User: What is the target, and where does this antibody Fv sit on it?

Target sequence: SPCVVNGGDESLAINLGTGIQANTLETSGSTTPWVEKTLTLTDCPASTTSFSVAFAGTDDTDTDFYKNTGTATNLKLELTDDKSEHAYKNGAALKDIAIPSDTHAYDLKLRSRAVATGLVMPGTIEGQVQATFTYQ

Starting design: VH: QLQLQESGPGLVKPSETLTLTCTVSGGSISVDGILWVWIRQPPGKGLEWIGHIYYSGLSSYNPSLKSRVTVSVDTSKNQFSLKLNSVAATDTALYYCARKDVSDDGPWEMIWGQGTLVTVSS VL: QSALTQPASVSGSPGQSITISCTGTSSFGGGLELVSWYQQHPGKAPELMIYKDSNRPSGVSDRFSGSKSGNTASLTISGLQAEDEADYYCSSFFVGGTRVFGGGTKLTVL

Backbone model:
Amino acid sequence: SPCVVNGGDESLAINLGTGIQANTLETSGSTTPWVEKTLTLTDCPASTTSFSVAFAGTDDTDTDFYKNTGTATNLKLELTDDKSEHAYKNGAALKDIAIPSDTHAYDLKLRSRAVATGLVMPGTIEGQVQATFTYQ
Amino acid sequence: QLQLQESGPGLVKPSETLTLTCTVSGGSISVDGILWVWIRQPPGKGLEWIGHIYYSGLSSYNPSLKSRVTVSVDTSKNQFSLKLNSVAATDTALYYCARKDVSDDGPWEMIWGQGTLVTVSS
Amino acid sequence: QSALTQPASVSGSPGQSITISCTGTSSFGGGLELVSWYQQHPGKAPELMIYKDSNRPSGVSDRFSGSKSGNTASLTISGLQAEDEADYYCSSFFVGGTRVFGGGTKLTVL
Repeated sequence: SPCVVNGGDESLAINLGTGIQANTLETSGSTTPWVEKTLTLTDCPASTTSFSVAFAGTDDTDTDFYKNTGTATNLKLELTDDKSEHAYKNGAALKDIAIPSDTHAYDLKLRSRAVATGLVMPGTIEGQVQATFTYQ
Repeated sequence: QLQLQESGPGLVKPSETLTLTCTVSGGSISVDGILWVWIRQPPGKGLEWIGHIYYSGLSSYNPSLKSRVTVSVDTSKNQFSLKLNSVAATDTALYYCARKDVSDDGPWEMIWGQGTLVTVSS
Repeated sequence: QSALTQPASVSGSPGQSITISCTGTSSFGGGLELVSWYQQHPGKAPELMIYKDSNRPSGVSDRFSGSKSGNTASLTISGLQAEDEADYYCSSFFVGGTRVFGGGTKLTVL
């Protein structure tokens, strides 16, 4: 049985552009600051002991990153865990993550940013990543 | 006591594929908060992070190598492996496997294998 | 060639303090993150000395300290001893969920 995800959405669209401003990226390799994004699982049934999550979105030409679908040019979008050691690129998944039996809740902590591939032309930064949860 | 041991060929010809295996003993490879890592060191030179894998199969690779490298895990054998395609003389190095603890509560220990020298020569 | 720059060598006398720098190139537009330092004696595997910028693993002497500011990290070794003679490598989180090592610094104690 499912948990409640971010107030009732079992499949969550993560907006990679939220909190990011393109006008700070002038040279290739430059990055915006990280923006924290948390997927909050609450009210997990006592019978639900673990979850898995899969990430899907539109790849950049560098398939470790997501494409900016906004108007700013020469950048790519990165989604990682809060320790920045796992890249949650298109097709990435976490499997069988234990849900604490005392809280019946879990915070899945993510970070996102934009990475310049050249001189960034000002504009919007947009990218949607679907997080799809399954439970055991 | 947990140990890592590299195995594989010591000599590989140019353009061939290098395959190395790391066997984990004294502990399970299927542990949350752990990265299984491949690192190499060319003779007389510095360390190079090749890539790492989480036991679920999630991997990340050094951008300069990612077109040629695959890291995989076999939980049934308690092993993880490195495959490096199209090797050249510049791939001659001492190859280490390692266990990196990245858990929030852990001391962030690194446990290294002994290293295995791979020479690329015709 | 590494995206993290370290001096090729540093030296000091027993009892002195020395500092080894680690500086990100233009490829580190967001600064260094989760910096680790490794000590490697000849013929041995590297050993972790500092993690998460400034933390010491259990068993590592408090003579070793780490700091980080923006795109530069530093390893400071106080009270130099002969056994500190080794190669030292920094590492940092790199773009795409990976890590990178610096080029290494040979420390000579004399």

Reply: The target is a fimbrial protein from Enterobacteriaceae. All structures and outcomes here come from computer prediction, with nothing measured in a lab.

The site centres on the target's loop from Lys83 to Tyr88, flanked by charged residues such as Asp64, Glu78 and Arg111 and the hydrophobic Phe65 and Val115. The prefixes H: and L: mark the binder's heavy and light chains, and unprefixed residues are the target's. Numbering runs sequentially along each chain, following no antibody scheme.

User: With H:His52 to Phe, is binding tightened or loosened?

Reply: Greatly loosened, by the look of the prediction. In CDR-H2, the histidine hydrogen-bonds to the backbone of Glu85. Phenylalanine offers a ring with no polar atoms, and the variant cannot be placed reliably on the target, which suggests that this bond matters.

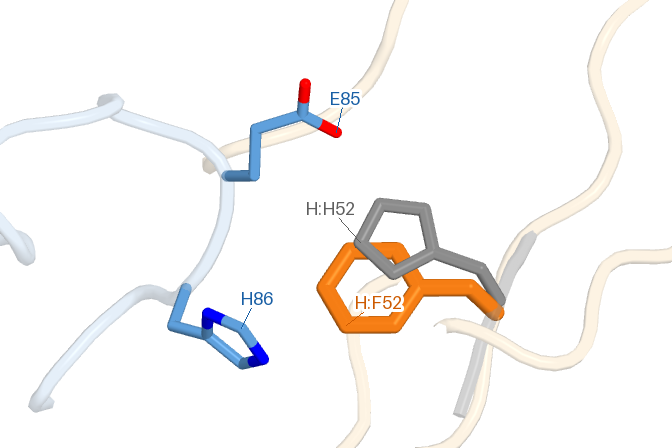
H:His52 to Phe is overlaid on the earlier pose, with the old side chain gray, the new one orange, and target Glu85 and His86 blue. The close-ups each come from a single predicted structure, whose polar contacts are dashed; the text counts only contacts that most of the models share.

User: How does L:Val95 to Leu change affinity?

Reply: It probably leaves predicted affinity about unchanged, so the start remains the running best. This CDR-L3 valine rests against Phe65 and Val115, while leucine keeps only Val115. The patch seems to accept either aliphatic side chain.

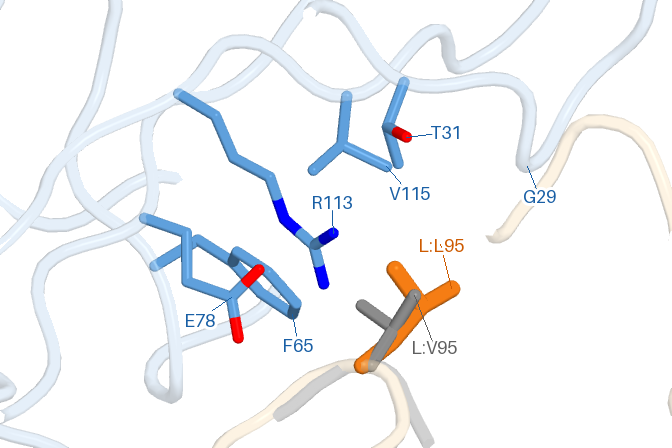
L:Val95 to Leu is shown with target Phe65, Arg113 and Val115.

User: How does the L:Gly29 to His variant fare against the running best?

Reply: It is predicted to fare far worse. The CDR-L1 glycine only grazes Thr31, and with histidine no dependable binding arrangement emerges. The loop may need glycine's small size or backbone freedom.

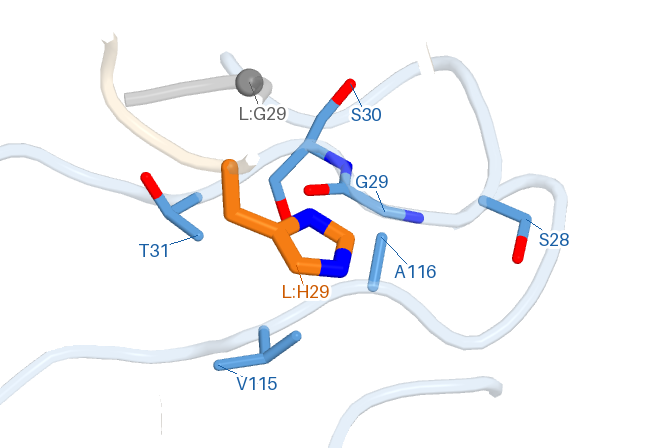
L:Gly29 to His is overlaid on the earlier pose near target Ser30 and Thr31.

User: Could L:Gly97 to Tyr give the binder a tighter hold?

Reply: No, a far looser hold is expected. This CDR-L3 glycine lightly brushes Glu78, Ser84, Glu85 and Ala87. With tyrosine the binder's placement becomes uncertain, plausibly because a large ring crowds that close approach.

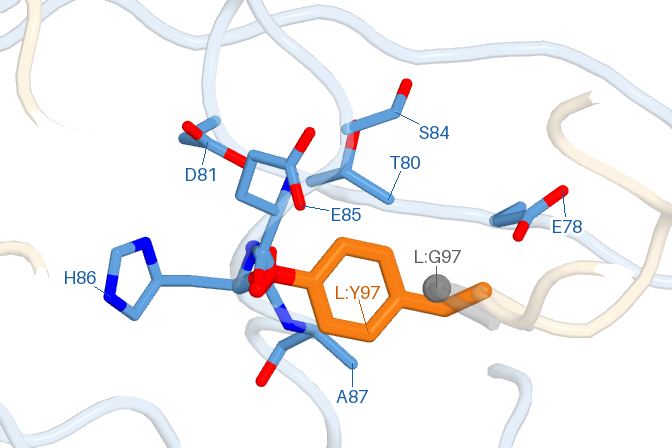
L:Gly97 to Tyr is shown with target Glu78, Ser84, Glu85 and Ala87.

User: With L:Leu34 to Tyr and L:Gly97 to Leu, is binding tightened or loosened?

Reply: Loosened, as modelled. In CDR-L1, tyrosine lies against Lys83 as leucine does before it. L:Leu97 replaces glycine's light touch with packing against Thr80, Glu85, His86 and Ala87. The added contact does not pay off, perhaps because of crowding, though either substitution could be responsible.

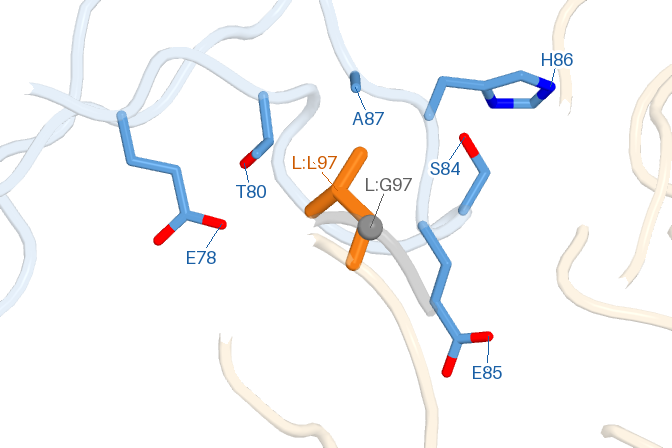
L:Gly97 to Leu is shown with target Thr80, Glu85, His86 and Ala87.

User: How do H:Ser56 to Tyr, H:Leu58 to Asn and L:Gly96 to Phe change affinity?

Reply: They lower predicted affinity sharply, leaving no trustworthy complex. In the running best's CDR-H2, H:Ser56 has no stable contact and H:Leu58 nestles against His86 and Tyr88. In CDR-L3, the L:Gly96 backbone hydrogen-bonds to Glu78. Losing hydrophobic packing or adding bulky rings could each hurt.

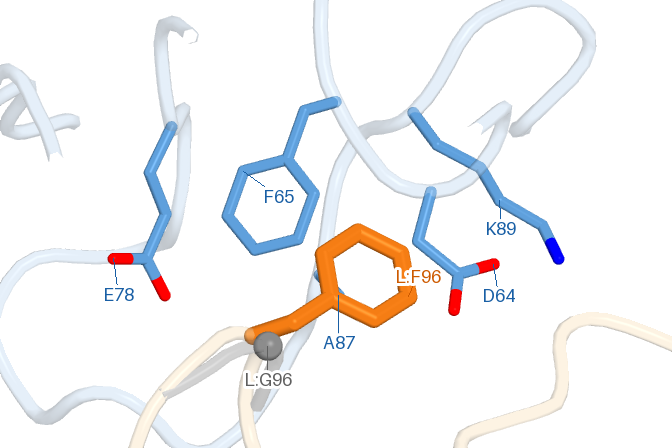
L:Gly96 to Phe is shown with target Asp64, Phe65 and Glu78.

User: How does a variant with H:Lys100 to Arg, H:Asp104 to Ser and L:Arg99 to Ala compare with the running best?

Reply: It fares far worse in the prediction, with no reliable placement. All three original residues form salt bridges: H:Lys100 in CDR-H3 and L:Arg99 in CDR-L3 with Glu85, and H:Asp104 in CDR-H3 with Lys83. Serine and alanine remove two of those charges, a likely cost, although the effects cannot be separated.

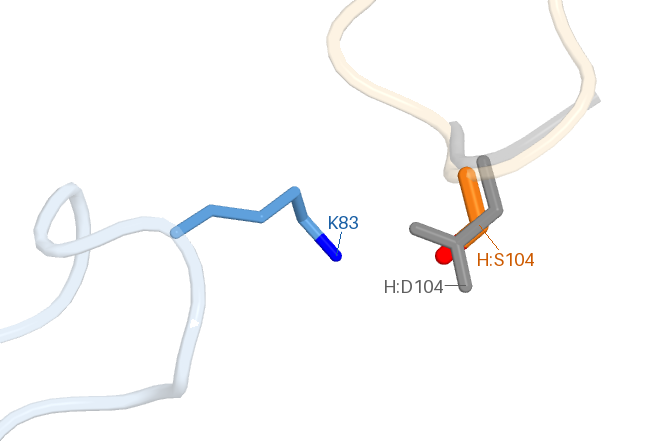
H:Asp104 to Ser is overlaid on the earlier pose beside target Lys83.

User: Could H:Leu35 to Lys with L:Ser27 to Arg give a tighter hold?

Reply: No, the computed hold is far looser, and the binder's position is unclear. The CDR-H1 leucine sits against Glu85, and the CDR-L1 serine skims the target's Gly29. Lysine near a glutamate looks attractive, but burying a charge may cost more than it returns. The arginine may also contribute.

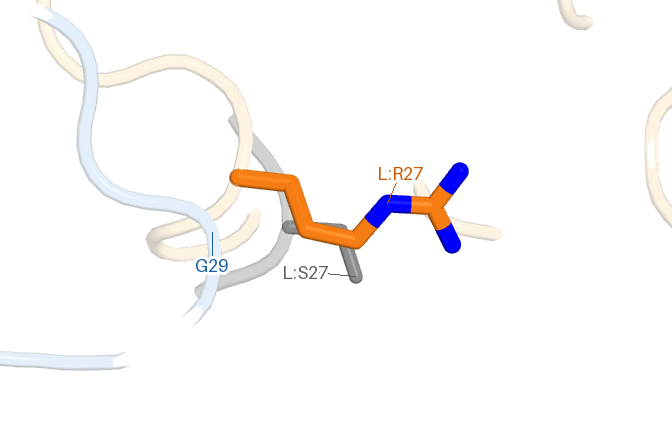
L:Ser27 to Arg is overlaid on the earlier pose beside target Gly29.

User: With L:Leu34 to Gln, is binding tightened or loosened?

Reply: Tightened, going by the prediction, and this becomes the running best. Where leucine simply leans on Lys83, glutamine hydrogen-bonds to its backbone. An amide probably suits this polar loop better than a hydrocarbon does. Elsewhere, H:Ser56 comes into contact with Lys95.

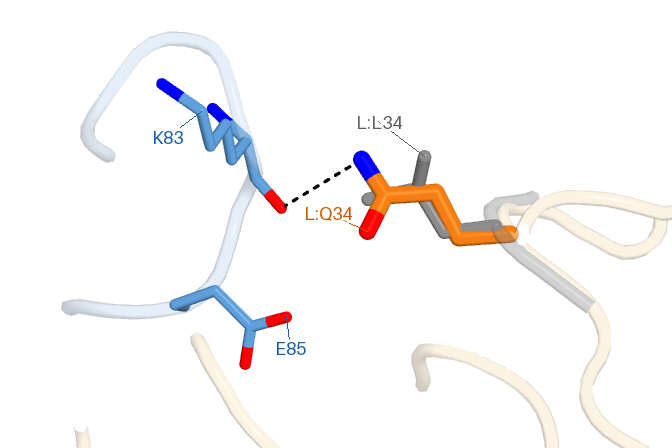
L:Leu34 to Gln is shown with target Lys83 and Glu85.

User: On this background, how does L:Gly97 to Tyr change affinity?

Reply: It lowers predicted affinity, so glycine stays. In place of glycine's faint contacts, tyrosine hydrogen-bonds to the backbones of Asp64 and Leu79 and presses against Asp64, Glu78, Thr80 and Ala87. Those contacts do not explain the loss, but making room for the ring may strain the fit.

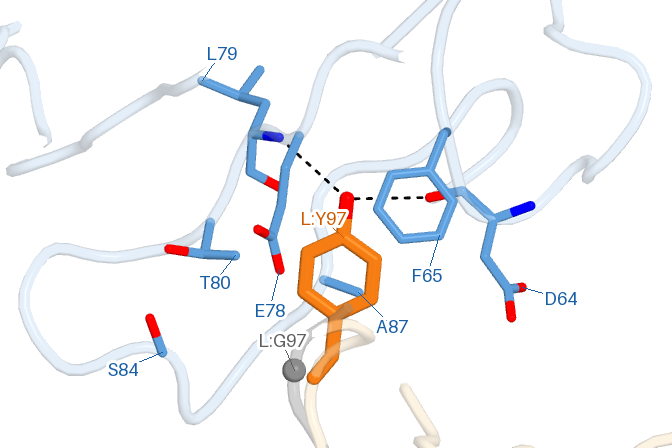
L:Gly97 to Tyr is shown with target Asp64, Glu78, Leu79 and Thr80.

User: How does H:Tyr54 to Gly with L:Arg99 to Lys fare against the running best?

Reply: It is predicted to fare better, and both substitutions carry forward. The CDR-H2 tyrosine covers His86 and Leu94, whereas glycine hardly reaches His86. Lysine loses the arginine's salt bridge to Glu85 and finds no lasting partner. The H:Lys100 bridge to Glu85 and the L:Phe93 contact with Ser84 also go.

In exchange, H:Ser56 trades packing against Lys95 for a backbone-to-backbone hydrogen bond with it, H:Leu58 reaches Ala93, and H:Ser60 hydrogen-bonds to His86. Removing the ring may let CDR-H2 settle closer, though neither substitution is tested alone.

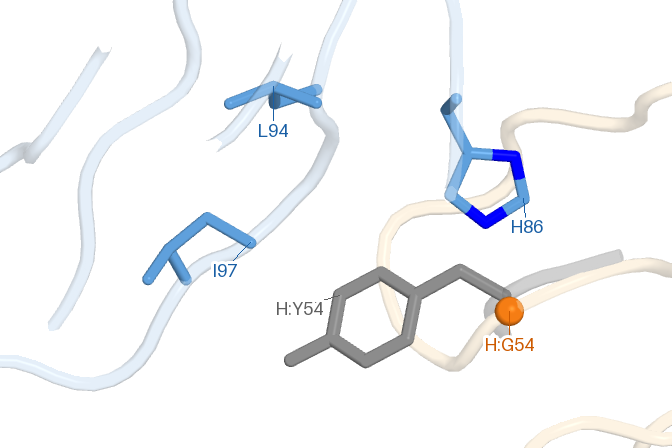
H:Tyr54 to Gly is shown with target His86, Leu94 and Ile97.

User: Could L:Phe94 to Gly, L:Val95 to Leu and L:Lys99 to Arg give a tighter hold?

Reply: Yes, a tighter hold is predicted, and all three CDR-L3 substitutions join the running best. L:Phe94 has no consistent contact, while glycine just reaches Arg113. Leucine keeps valine's packing against Phe65 and Val115. Unlike the unengaged lysine, the restored arginine hydrogen-bonds to the Ser84 backbone, and L:Phe93 meets Ser84 again. Leucine alone is neutral in the starting design, so the gain may come from the other two or from the combination.

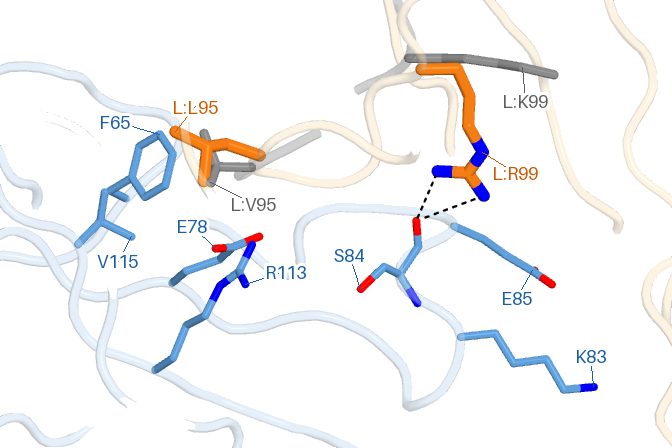
L:Val95 to Leu and L:Lys99 to Arg are shown with target Phe65, Ser84 and Val115.

User: With L:Phe93 to Pro, is binding tightened or loosened?

Reply: Tightened, as computed, making this the running best. Proline gives up phenylalanine's contact with Ser84 and makes no steady one itself, so the benefit looks indirect. Elsewhere, the framework's H:Lys66 forms a salt bridge with Asp62, and L:Gly29 gains a backbone-to-backbone hydrogen bond with Thr31. Proline may shape CDR-L3 so that the whole Fv seats better.

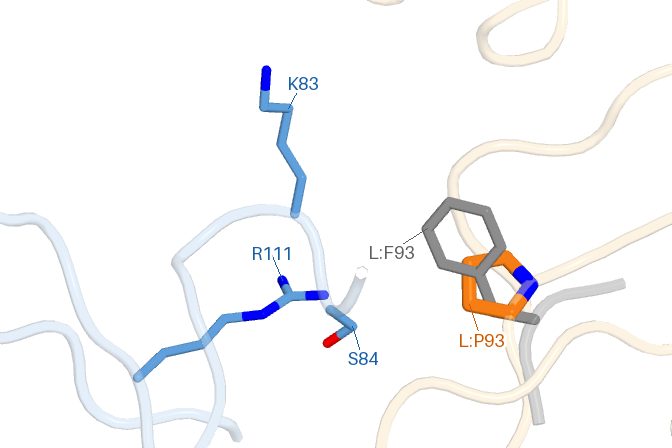
L:Phe93 to Pro is shown with target Lys83, Ser84 and Arg111.

User: How do H:Ser59 to Asn, L:Phe28 to Thr and L:Gly97 to Ile change affinity?

Reply: They are expected to lower it greatly, and none is kept. In CDR-H2, asparagine loses serine's slight touch on His86. In CDR-L1, threonine gives up phenylalanine's packing against Thr31 and merely grazes Arg113. Isoleucine presses on Thr80 and Ser84 through Ala87, which glycine only skims.

H:Lys100 and L:Arg99 regain salt bridges to Glu85, but L:Gly29 loses its bond to Thr31 and L:Leu95 leaves Phe65. Bulk at L:97 may displace the light chain, though the lost phenylalanine could matter too.

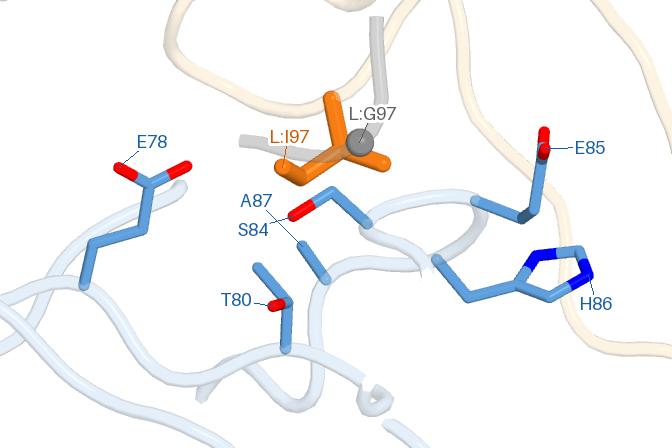
L:Gly97 to Ile is shown with target Thr80, Ser84, Glu85, His86 and Ala87.

User: How does H:Ser60 to Asn with L:Gly97 to Asn fare against the running best?

Reply: Far worse, by prediction, so neither is kept. H:Ser60 in CDR-H2 hydrogen-bonds to His86 and the Glu85 backbone, while asparagine there only brushes Ala87 and Lys89. L:Asn97 goes beyond glycine's light contacts, bonding to Glu78 and the Glu85 backbone and lying against Glu85 through Ala87.

H:Ser56 adds packing with Lys95, and H:Lys100 and H:Val102 engage Glu85. Yet the L:Gly29 bond to Thr31 and the L:Leu95 contact with Phe65 vanish again. Together with the serine's bonds, these losses seem to outweigh the gains.

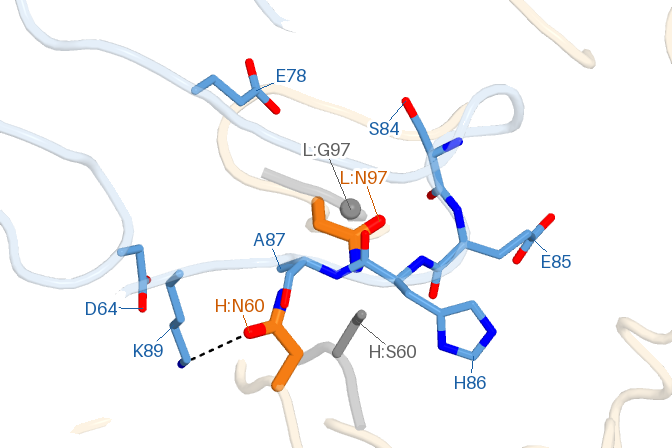
L:Gly97 to Asn and H:Ser60 to Asn are shown with target Glu78, Glu85, His86 and Lys89.

User: Which design ranks highest overall?

Reply: The one carrying H:Tyr54 to Gly, L:Leu34 to Gln, L:Phe93 to Pro, L:Phe94 to Gly and L:Val95 to Leu. It is predicted to be far better than the start, with a confidently modelled interface.

Final design: VH: QLQLQESGPGLVKPSETLTLTCTVSGGSISVDGILWVWIRQPPGKGLEWIGHIGYSGLSSYNPSLKSRVTVSVDTSKNQFSLKLNSVAATDTALYYCARKDVSDDGPWEMIWGQGTLVTVSS VL: QSALTQPASVSGSPGQSITISCTGTSSFGGGLEQVSWYQQHPGKAPELMIYKDSNRPSGVSDRFSGSKSGNTASLTISGLQAEDEADYYCSSPGLGGTRVFGGGTKLTVL

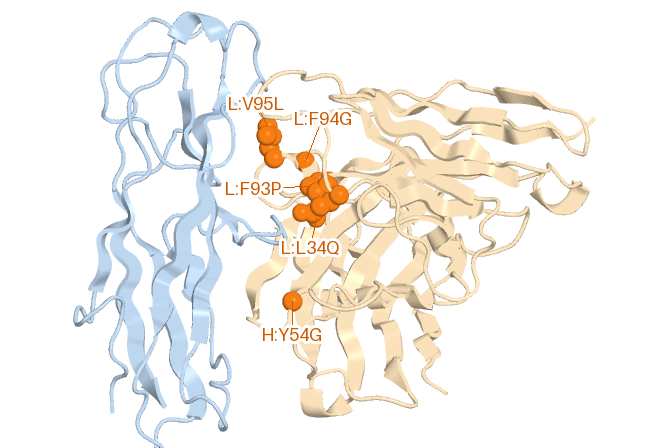
The final complex shows the target pale blue, the binder pale orange, and side chains that differ from the start as orange spheres.

User: What does this target want from a binder?

Reply: The predictions favor polar partners for its central loop: H:His52 and H:Ser60 at the Glu85 backbone, L:Arg99 at the Lys83 and Ser84 backbones, and H:Asp104 opposite the Lys83 charge. Glutamine is preferred to leucine at L:34, although its hydrogen bond is not evident in the final complex.

Around that loop, they favor aliphatic packing from H:Leu35 on Glu85, H:Leu58 on His86 and Tyr88, and leucine or valine at L:95 on Phe65 and Val115. H:Lys66 pairs with Asp62 and Asp64, and L:Glu33 with Arg111. The small H:Ser56, L:Gly29 and L:Gly96 bond through their backbones, and the best design does without aromatic rings at H:54, L:93 and L:94.

They disfavor enlarging L:Gly29 or L:Gly97 and removing the polar atoms at H:52. Extra contacts, even salt bridges to Glu85, are a poor guide to predicted binding when others are lost across the interface.